# Shaping a nanobody against a bacterial response regulator

The target is a bacterial response regulator, or possibly one domain of it. The site considered here spans two helices, a short stretch of strand and nearby loops, and it mixes charged, polar and hydrophobic side chains.

Target sequence: MKARLLLIDDEEQFVEALSERLSMRDYDVTTSLTGEDAIEKITNYNFDVVILDVRLPGIEGPEILREIKSVKPLIEVIMLTGQGTVEMAIEGMKLGAFDFLMKPCETEDLTAKIDKAHDRKAEQEDRIRTAKISHSTSSPRSVLNDI

The binder is a nanobody, a single antibody domain with three variable loops called CDR1, CDR2 and CDR3.

Starting nanobody sequence: EVQLVESGGGVVQPGGSLRLSCAASGFTFSDNVMYWYRQAAGIERELIASITITGLPSYVDSVKGRFTISRDNSENTMYLQMNSLRAEDTGLYYCAKARPRSRPSNRPLRLGDYVWGQGTLVTVSS

The two are predicted to dock like this:
Amino acid sequence: MKARLLLIDDEEQFVEALSERLSMRDYDVTTSLTGEDAIEKITNYNFDVVILDVRLPGIEGPEILREIKSVKPLIEVIMLTGQGTVEMAIEGMKLGAFDFLMKPCETEDLTAKIDKAHDRKAEQEDRIRTAKISHSTSSPRSVLNDI
Amino acid sequence: EVQLVESGGGVVQPGGSLRLSCAASGFTFSDNVMYWYRQAAGIERELIASITITGLPSYVDSVKGRFTISRDNSENTMYLQMNSLRAEDTGLYYCAKARPRSRPSNRPLRLGDYVWGQGTLVTVSS
């Protein structure tokens, strides 16, 4: 099953075009033009991989990443950066992003990273499930802390 | 039956302060991003601040440095501390949350997408 994606970028035409290309590849794509909208969606709906522009109006990319990891630690984040925002993408990597890509990027390069991020999330979920069975779920917090 | 009840509005001189409260019920407050909007006479409601479930705030430029949004999830209450009030801050202040949906929308949130309180009036008289 293809990953459930949240694409976060303030450029409406870019978001529409990329969302269409990813949807044609059978991903389940949701979009947000602002960080606030994205946090609402992360809180209320389930996603596997977030594709996050580092520069956003209001709450910027690294802060959004920190929030995502706080609310849903297993979500994998791929950052998109342009010229002049590479330092923010590097900050995102230190905060636990899965990877980053420079814009413009080939859709195939992005989908390869999405699939790897989704595999890592699936592996993490499997480890948590296995640990809960082995410990009769006696310490759910300790299982989550391994992530 | 979602309910949002604003309070704390009043009349204040320029440079003064007010603290608004929004008491929430009928939903899981701690799982919702919360918003403050204001509406001046003859103008459409405008977003002024928001706060995420972990307390990360965002503000429009016109209130940055003067207003502070906060939340207390144990009391299901959001606050807006308003300092250095100006005449242009006069208006009705509303708290809001997004309406629940079965699937997320890809369009930006519009005013009809929110659940609103009744509003509390702030008057800054010079």

Residues are numbered sequentially along each chain, not by an antibody scheme. Every structure here is computed, and every statement about binding is inferred from those structures rather than measured. Each candidate is made from the best design so far and compared with it, beginning with the starting nanobody, which has no reliably predicted position on the target.

## CDR1, CDR2 and position 105 of CDR3

What happens if the binder's valine 33, in CDR1, changes to tyrosine? The result is a predicted loss. A small branched side chain becomes a large aromatic one with a hydroxyl, but neither version docks convincingly, so there are no trustworthy contacts to explain the difference.

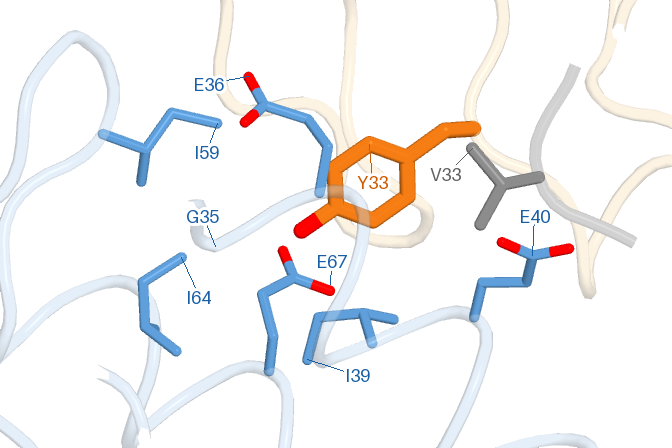
Valine 33 to tyrosine, with the old side chain in gray, the new one in orange and target residues, including Glu36, Ile39, Glu40 and Glu67, in blue. Here and below, any dashes link polar atoms that lie close in one sampled model; only those that persist from model to model count as bonds in the text.

How does the binder fare with valine 33 to histidine, together with serine 105 to aspartate in CDR3? This pair also gives a predicted loss. It introduces a polar ring in one loop and a negative charge in another, and the nanobody's placement stays uncertain. Neither substitution can be blamed individually.

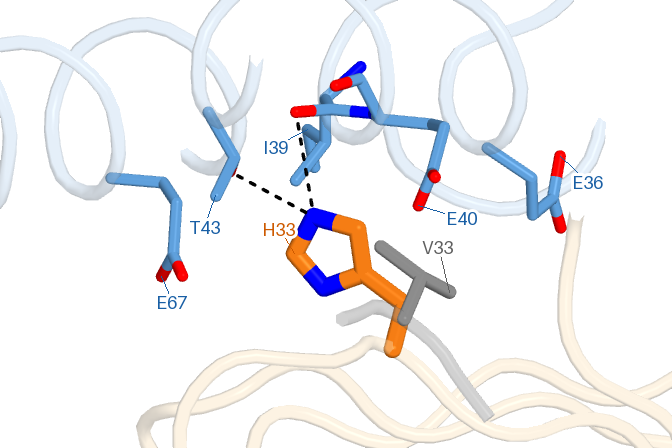
Valine 33 to histidine, shown with the target's Glu36, Ile39, Glu40, Thr43 and Glu67.

What about changing the binder's threonine 52 to arginine in CDR2, along with serine 105 to threonine? A predicted loss follows. Arginine can pair with acidic side chains, and this target has many, but no dependable arrangement emerges in which to look for such a pairing.

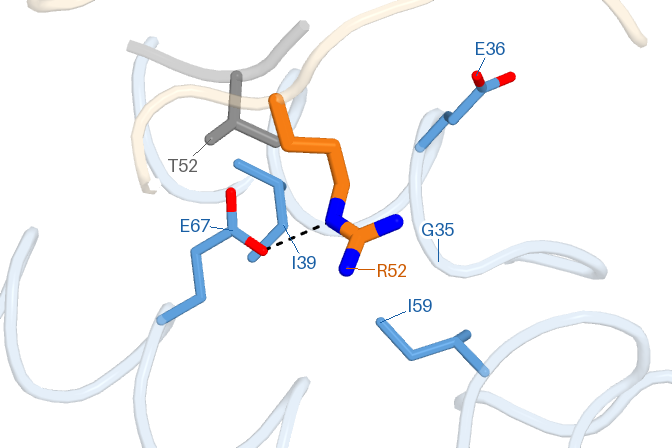
Threonine 52 to arginine, with the target's Glu36, Ile39, Ile59 and Glu67.

Suppose the only substitution in the binder is valine 33 to lysine: what then? Again the prediction is a loss, and the complex remains too uncertain to interpret. Tyrosine, histidine and lysine are all larger and more polar than valine, so position 33 may prefer a compact hydrophobic residue, although histidine is never tried alone.

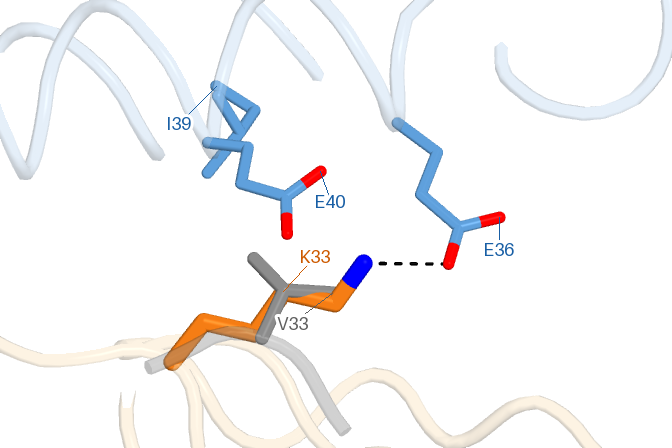
Valine 33 to lysine, beside the target's Glu36, Ile39 and Glu40.

What comes of threonine 52 to lysine plus threonine 54 to lysine, both in the binder's CDR2? Together they bring a predicted loss. Two short hydroxyl-bearing side chains become long, flexible and positive, and the nanobody still has no settled place on the target. Adding positive charge here does not appear to be enough to engage an acidic surface.

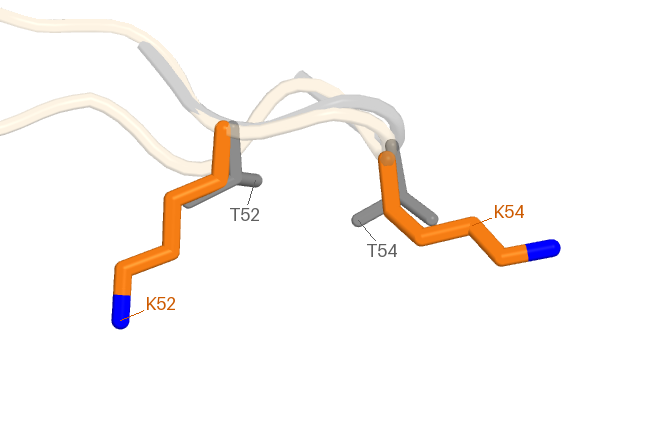
Threonine 52 to lysine and threonine 54 to lysine, with the old binder laid onto the new pose and no target residue close enough to draw.

How does serine 50 to asparagine, also in the binder's CDR2, turn out? It comes out as a predicted loss. A hydroxyl gives way to a larger amide, but with the binding geometry unresolved before and after, the cause is unclear. The starting nanobody remains the best design so far.

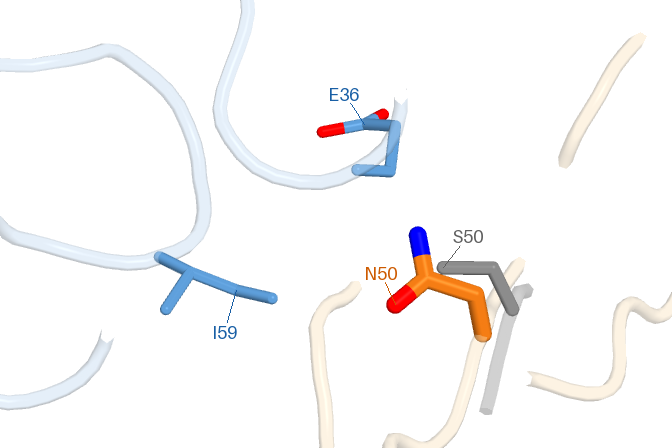
Serine 50 to asparagine, with the target's Glu36 and Ile59.

## Positions 106 and 107 of CDR3 and position 56 of CDR2

What does asparagine 106 to serine do in the binder's CDR3? It produces a large predicted gain and is carried forward. Where the asparagine version has no reliable placement, the binder's Ser106 now rests against the target's Thr31, on the strand, and hydrogen-bonds to both its backbone and its side chain.

A serine hydroxyl can donate and accept hydrogen bonds while staying close to its own main chain. A plausible reading is that this short reach lets CDR3 lie against the strand in a way that the longer amide does not.

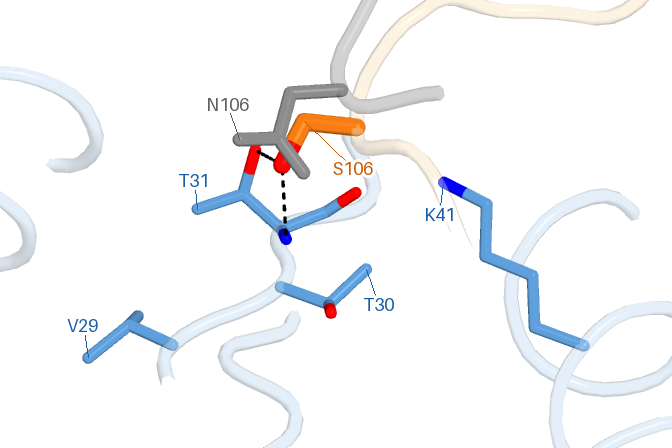
Asparagine 106 to serine, with the target's Val29, Thr30, Thr31 and Lys41.

What follows from changing the binder's leucine 56 to isoleucine and arginine 107 to leucine? The predicted loss is large, and both are set aside. The binder's Leu56 lies against the target's Ile59, Glu63 and Glu67, whereas isoleucine keeps only Ile59. The binder's Arg107 just grazes the target's Lys41, and leucine there finds no lasting partner.

Other contacts shift too. The binder's Val33 moves from the target's Thr43 to Ile39, its Thr52 leaves the target's Ile39, and its Ile53 leaves the target's Thr43. The backbone of binder residues 53 and 54 gains hydrogen bonding to the target's Glu67. Isoleucine branches nearer the main chain than leucine and may seat CDR2 differently, but its effect cannot be separated from the removal of the arginine.

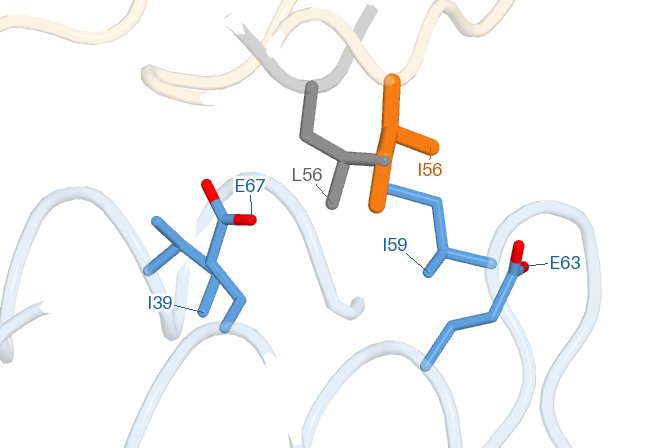
Leucine 56 to isoleucine, with the target's Ile39, Ile59, Glu63 and Glu67.

## Positions 98 to 101 of CDR3

How does the binder respond to alanine 98 to valine? With a predicted gain, which makes this candidate the best design so far. Alanine hardly reaches the target's Glu40, while valine's extra methyl groups rest against it. Glutamate has a hydrocarbon stem beneath its charged tip, so it can accommodate a nonpolar neighbor.

The binder's Tyr35 also gains a hydrogen bond to that glutamate, while its Leu109 loses contact with it and its Ile53 leaves the target's Thr43. A closer fit around the target's Glu40 may outweigh what is given up.

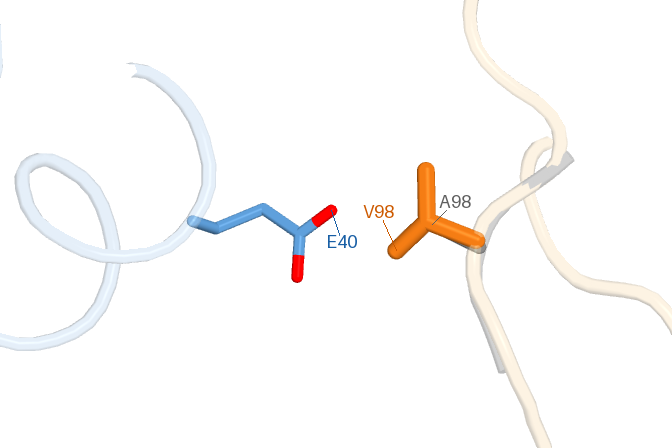
Alanine 98 to valine, next to the target's Glu40.

What is the effect of the binder's arginine 101 to glycine? A large loss is predicted. The binder's Arg101 uses its backbone to hydrogen-bond to the target's Tyr45, and with glycine the nanobody can no longer be placed reliably. Glycine has the same backbone groups but far more freedom to twist, so it may loosen the loop that presents them. A side chain can matter even when the contact runs through the main chain.

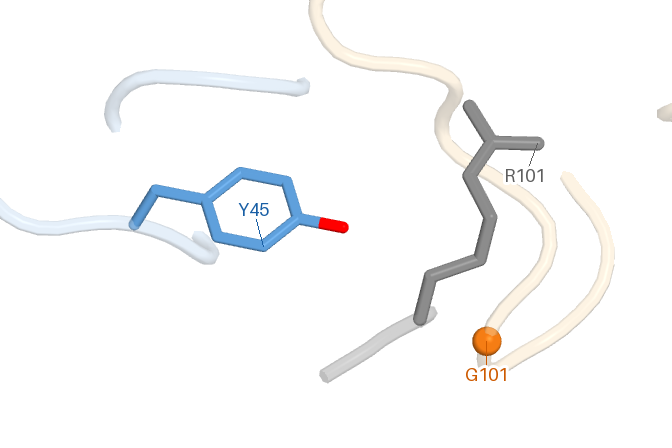
Arginine 101 to glycine, with the target's Tyr45.

And the neighboring substitution in the binder, proline 100 to serine? This too is a large predicted loss. Proline sits against the target's Asn44, whereas serine keeps no consistent contact. Because the proline ring also restricts the backbone, the substitution may cost both a packing surface and some of the loop's shape.

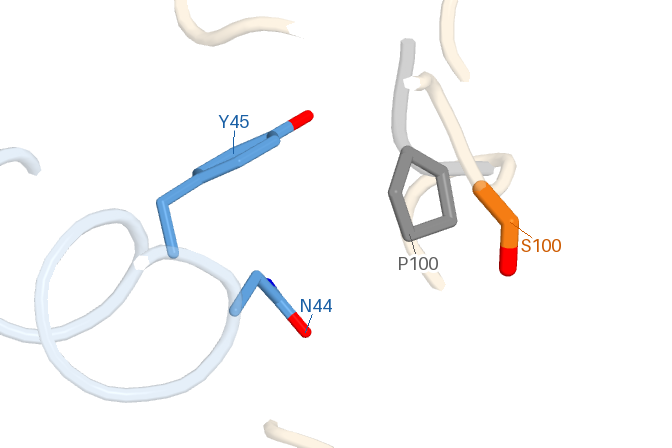
Proline 100 to serine, with the target's Asn44 and Tyr45.

## CDR2 along the helices, and position 101 of CDR3

Where does serine 58 to glutamate leave the binder? It suffers a large predicted loss. The binder's Ser58 touches the target's Glu36 and hydrogen-bonds to it. Glutamate still touches that residue and also reaches the target's Ile59, but it replaces the hydrogen bond with two negative charges close together. Repulsion is the likely cost, and the added packing does not appear to repay it.

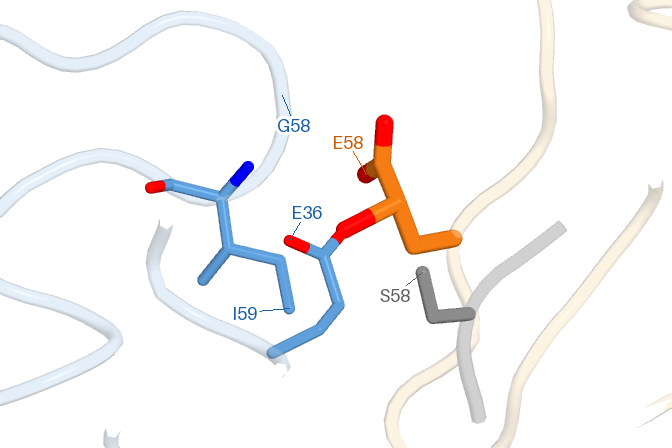
Serine 58 to glutamate, with the target's Glu36, Gly58 and Ile59.

What if the binder takes threonine 52 to serine and proline 57 to alanine together? The pair yields a predicted gain, and both are kept. The binder's Thr52 lies against the target's Ile39 and Glu67 and hydrogen-bonds to the latter, while serine retains just the hydrogen bond. The binder's Pro57 has no stable contact, and alanine only brushes the target's Ile59. The bond from the binder's Tyr35 to the target's Glu40 disappears.

These contacts do not explain the gain. The smaller residues may let CDR2 settle with less strain, but this candidate alone cannot say which substitution matters.

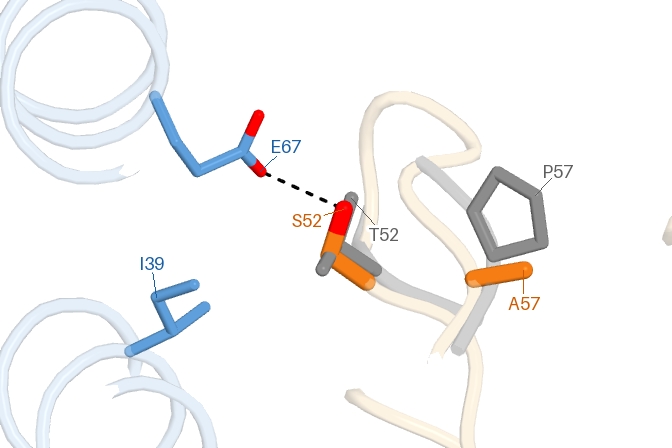
Threonine 52 to serine and proline 57 to alanine, with the target's Ile39 and Glu67.

How does arginine 101 to lysine play out in the binder's CDR3? Predicted binding is essentially unchanged, so arginine stays. Lysine preserves the backbone hydrogen bond to the target's Tyr45, and the binder's Tyr35 regains its bond to the target's Glu40. Set beside the glycine result, this suggests that either long, positive side chain supports the loop, though it does not distinguish the roles of length, charge and backbone restraint.

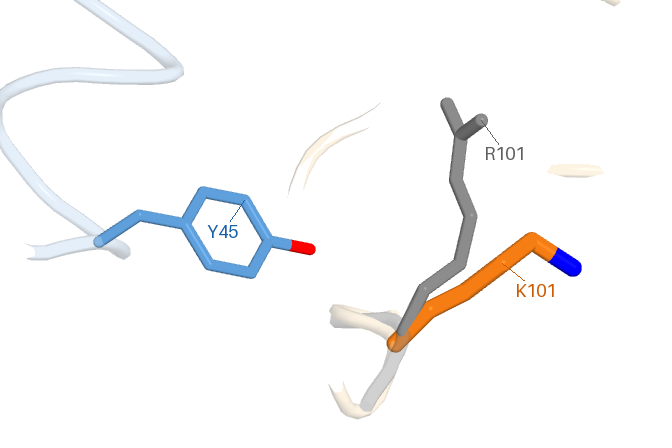
Arginine 101 to lysine, with the target's Tyr45.

What do isoleucine 53 to leucine and alanine 57 to valine do in the binder's CDR2? They lead to a predicted loss. The binder's Ile53 touches the target's Val71, and leucine keeps that contact while adding the target's Thr43. Valine, like alanine, only skims the target's Ile59. Elsewhere, the binder's Tyr35 bonds to the target's Glu40, and its Pro100 picks up contact with the target's Asn44.

The added contacts offer no reason for the loss, and neither substitution is isolated. Touching more of the target does not necessarily mean fitting it better.

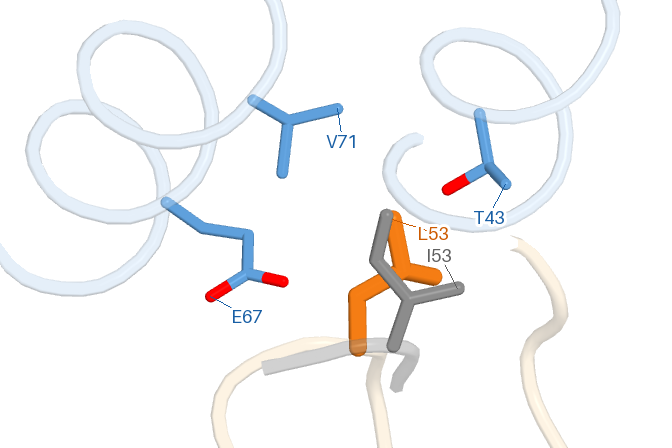
Isoleucine 53 to leucine, with the target's Thr43, Glu67 and Val71.

What happens on changing the binder's serine 52 back to threonine while keeping Ala57? The reversal is a predicted loss, so serine stays. Threonine keeps the hydrogen bond to the target's Glu67 and restores packing against that residue and the target's Ile39. The binder's Tyr35 again bonds to the target's Glu40.

This candidate isolates position 52: with alanine at 57, the predictions prefer serine. The contacts do not show why, but threonine's extra methyl group may crowd the loop or constrain the angle of its hydroxyl.

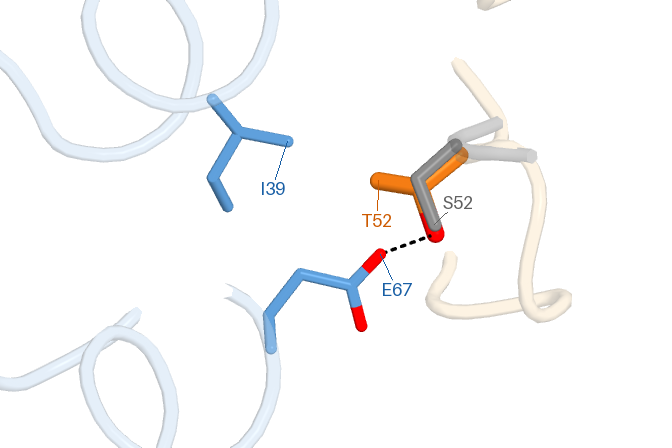
Serine 52 to threonine, with the target's Ile39 and Glu67.

## The whole interface

The best design overall carries asparagine 106 to serine, alanine 98 to valine, threonine 52 to serine and proline 57 to alanine. It shows a large predicted gain over the start and has a confidently modelled interface.

Final nanobody sequence: EVQLVESGGGVVQPGGSLRLSCAASGFTFSDNVMYWYRQAAGIERELIASISITGLASYVDSVKGRFTISRDNSENTMYLQMNSLRAEDTGLYYCAKVRPRSRPSSRPLRLGDYVWGQGTLVTVSS

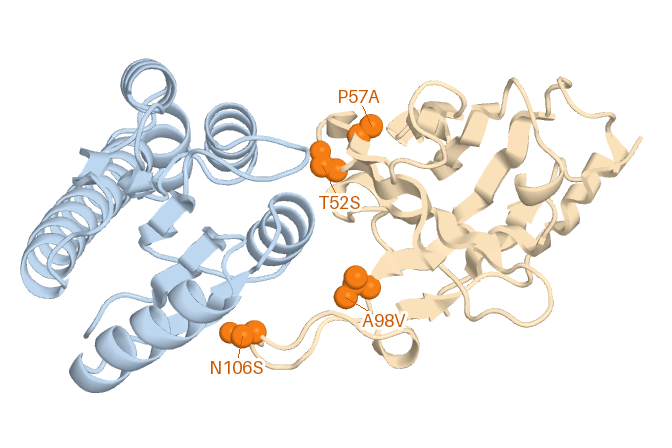
The whole final complex, with the target in pale blue, the binder in pale orange and the side chains that differ from the start as orange spheres.

In CDR3, the predictions favor a small hydroxyl-bearing residue at position 106, where serine meets the target's Thr31. Beside it, the binder's Ser105 bonds through its backbone to the target's Lys41, and its Pro104 rests against the target's Thr30, Tyr45 and Phe47. They also favor valine at binder position 98 against the target's Glu40, and arginine or lysine at 101, whose backbone bonds to the target's Tyr45. Proline is preferred to serine at 100, perhaps for loop shape, since its contact with the target's Asn44 comes and goes.

In CDR2, the favored design meets the target's glutamates with short hydroxyl side chains: the binder's Ser52 and Thr54 bond to the target's Glu67, and its Ser58 to the target's Glu36. Medium-sized hydrophobic residues complete the surface, with the binder's Leu56 on the target's Ile59, Glu63 and Glu67, its Ile53 on the target's Val71, and its Val33, from CDR1, on the target's Thr43.

The predictions argue most strongly against a negative charge at binder position 58, glycine at 101, serine at 100, and the pairing of isoleucine at 56 with leucine at 107. Larger or positive residues at 33, 52 and 54 are also disfavored, though they are tried only in the starting design and often alongside another substitution. Extra contacts alone are a poor guide, as the bond from the binder's Tyr35 to the target's Glu40 appears with gain, loss and no change alike. Overall, the predictions favor short polar side chains at the hydrogen-bonding positions, compact hydrophobic ones beside them, and residues likely to hold CDR3 in shape.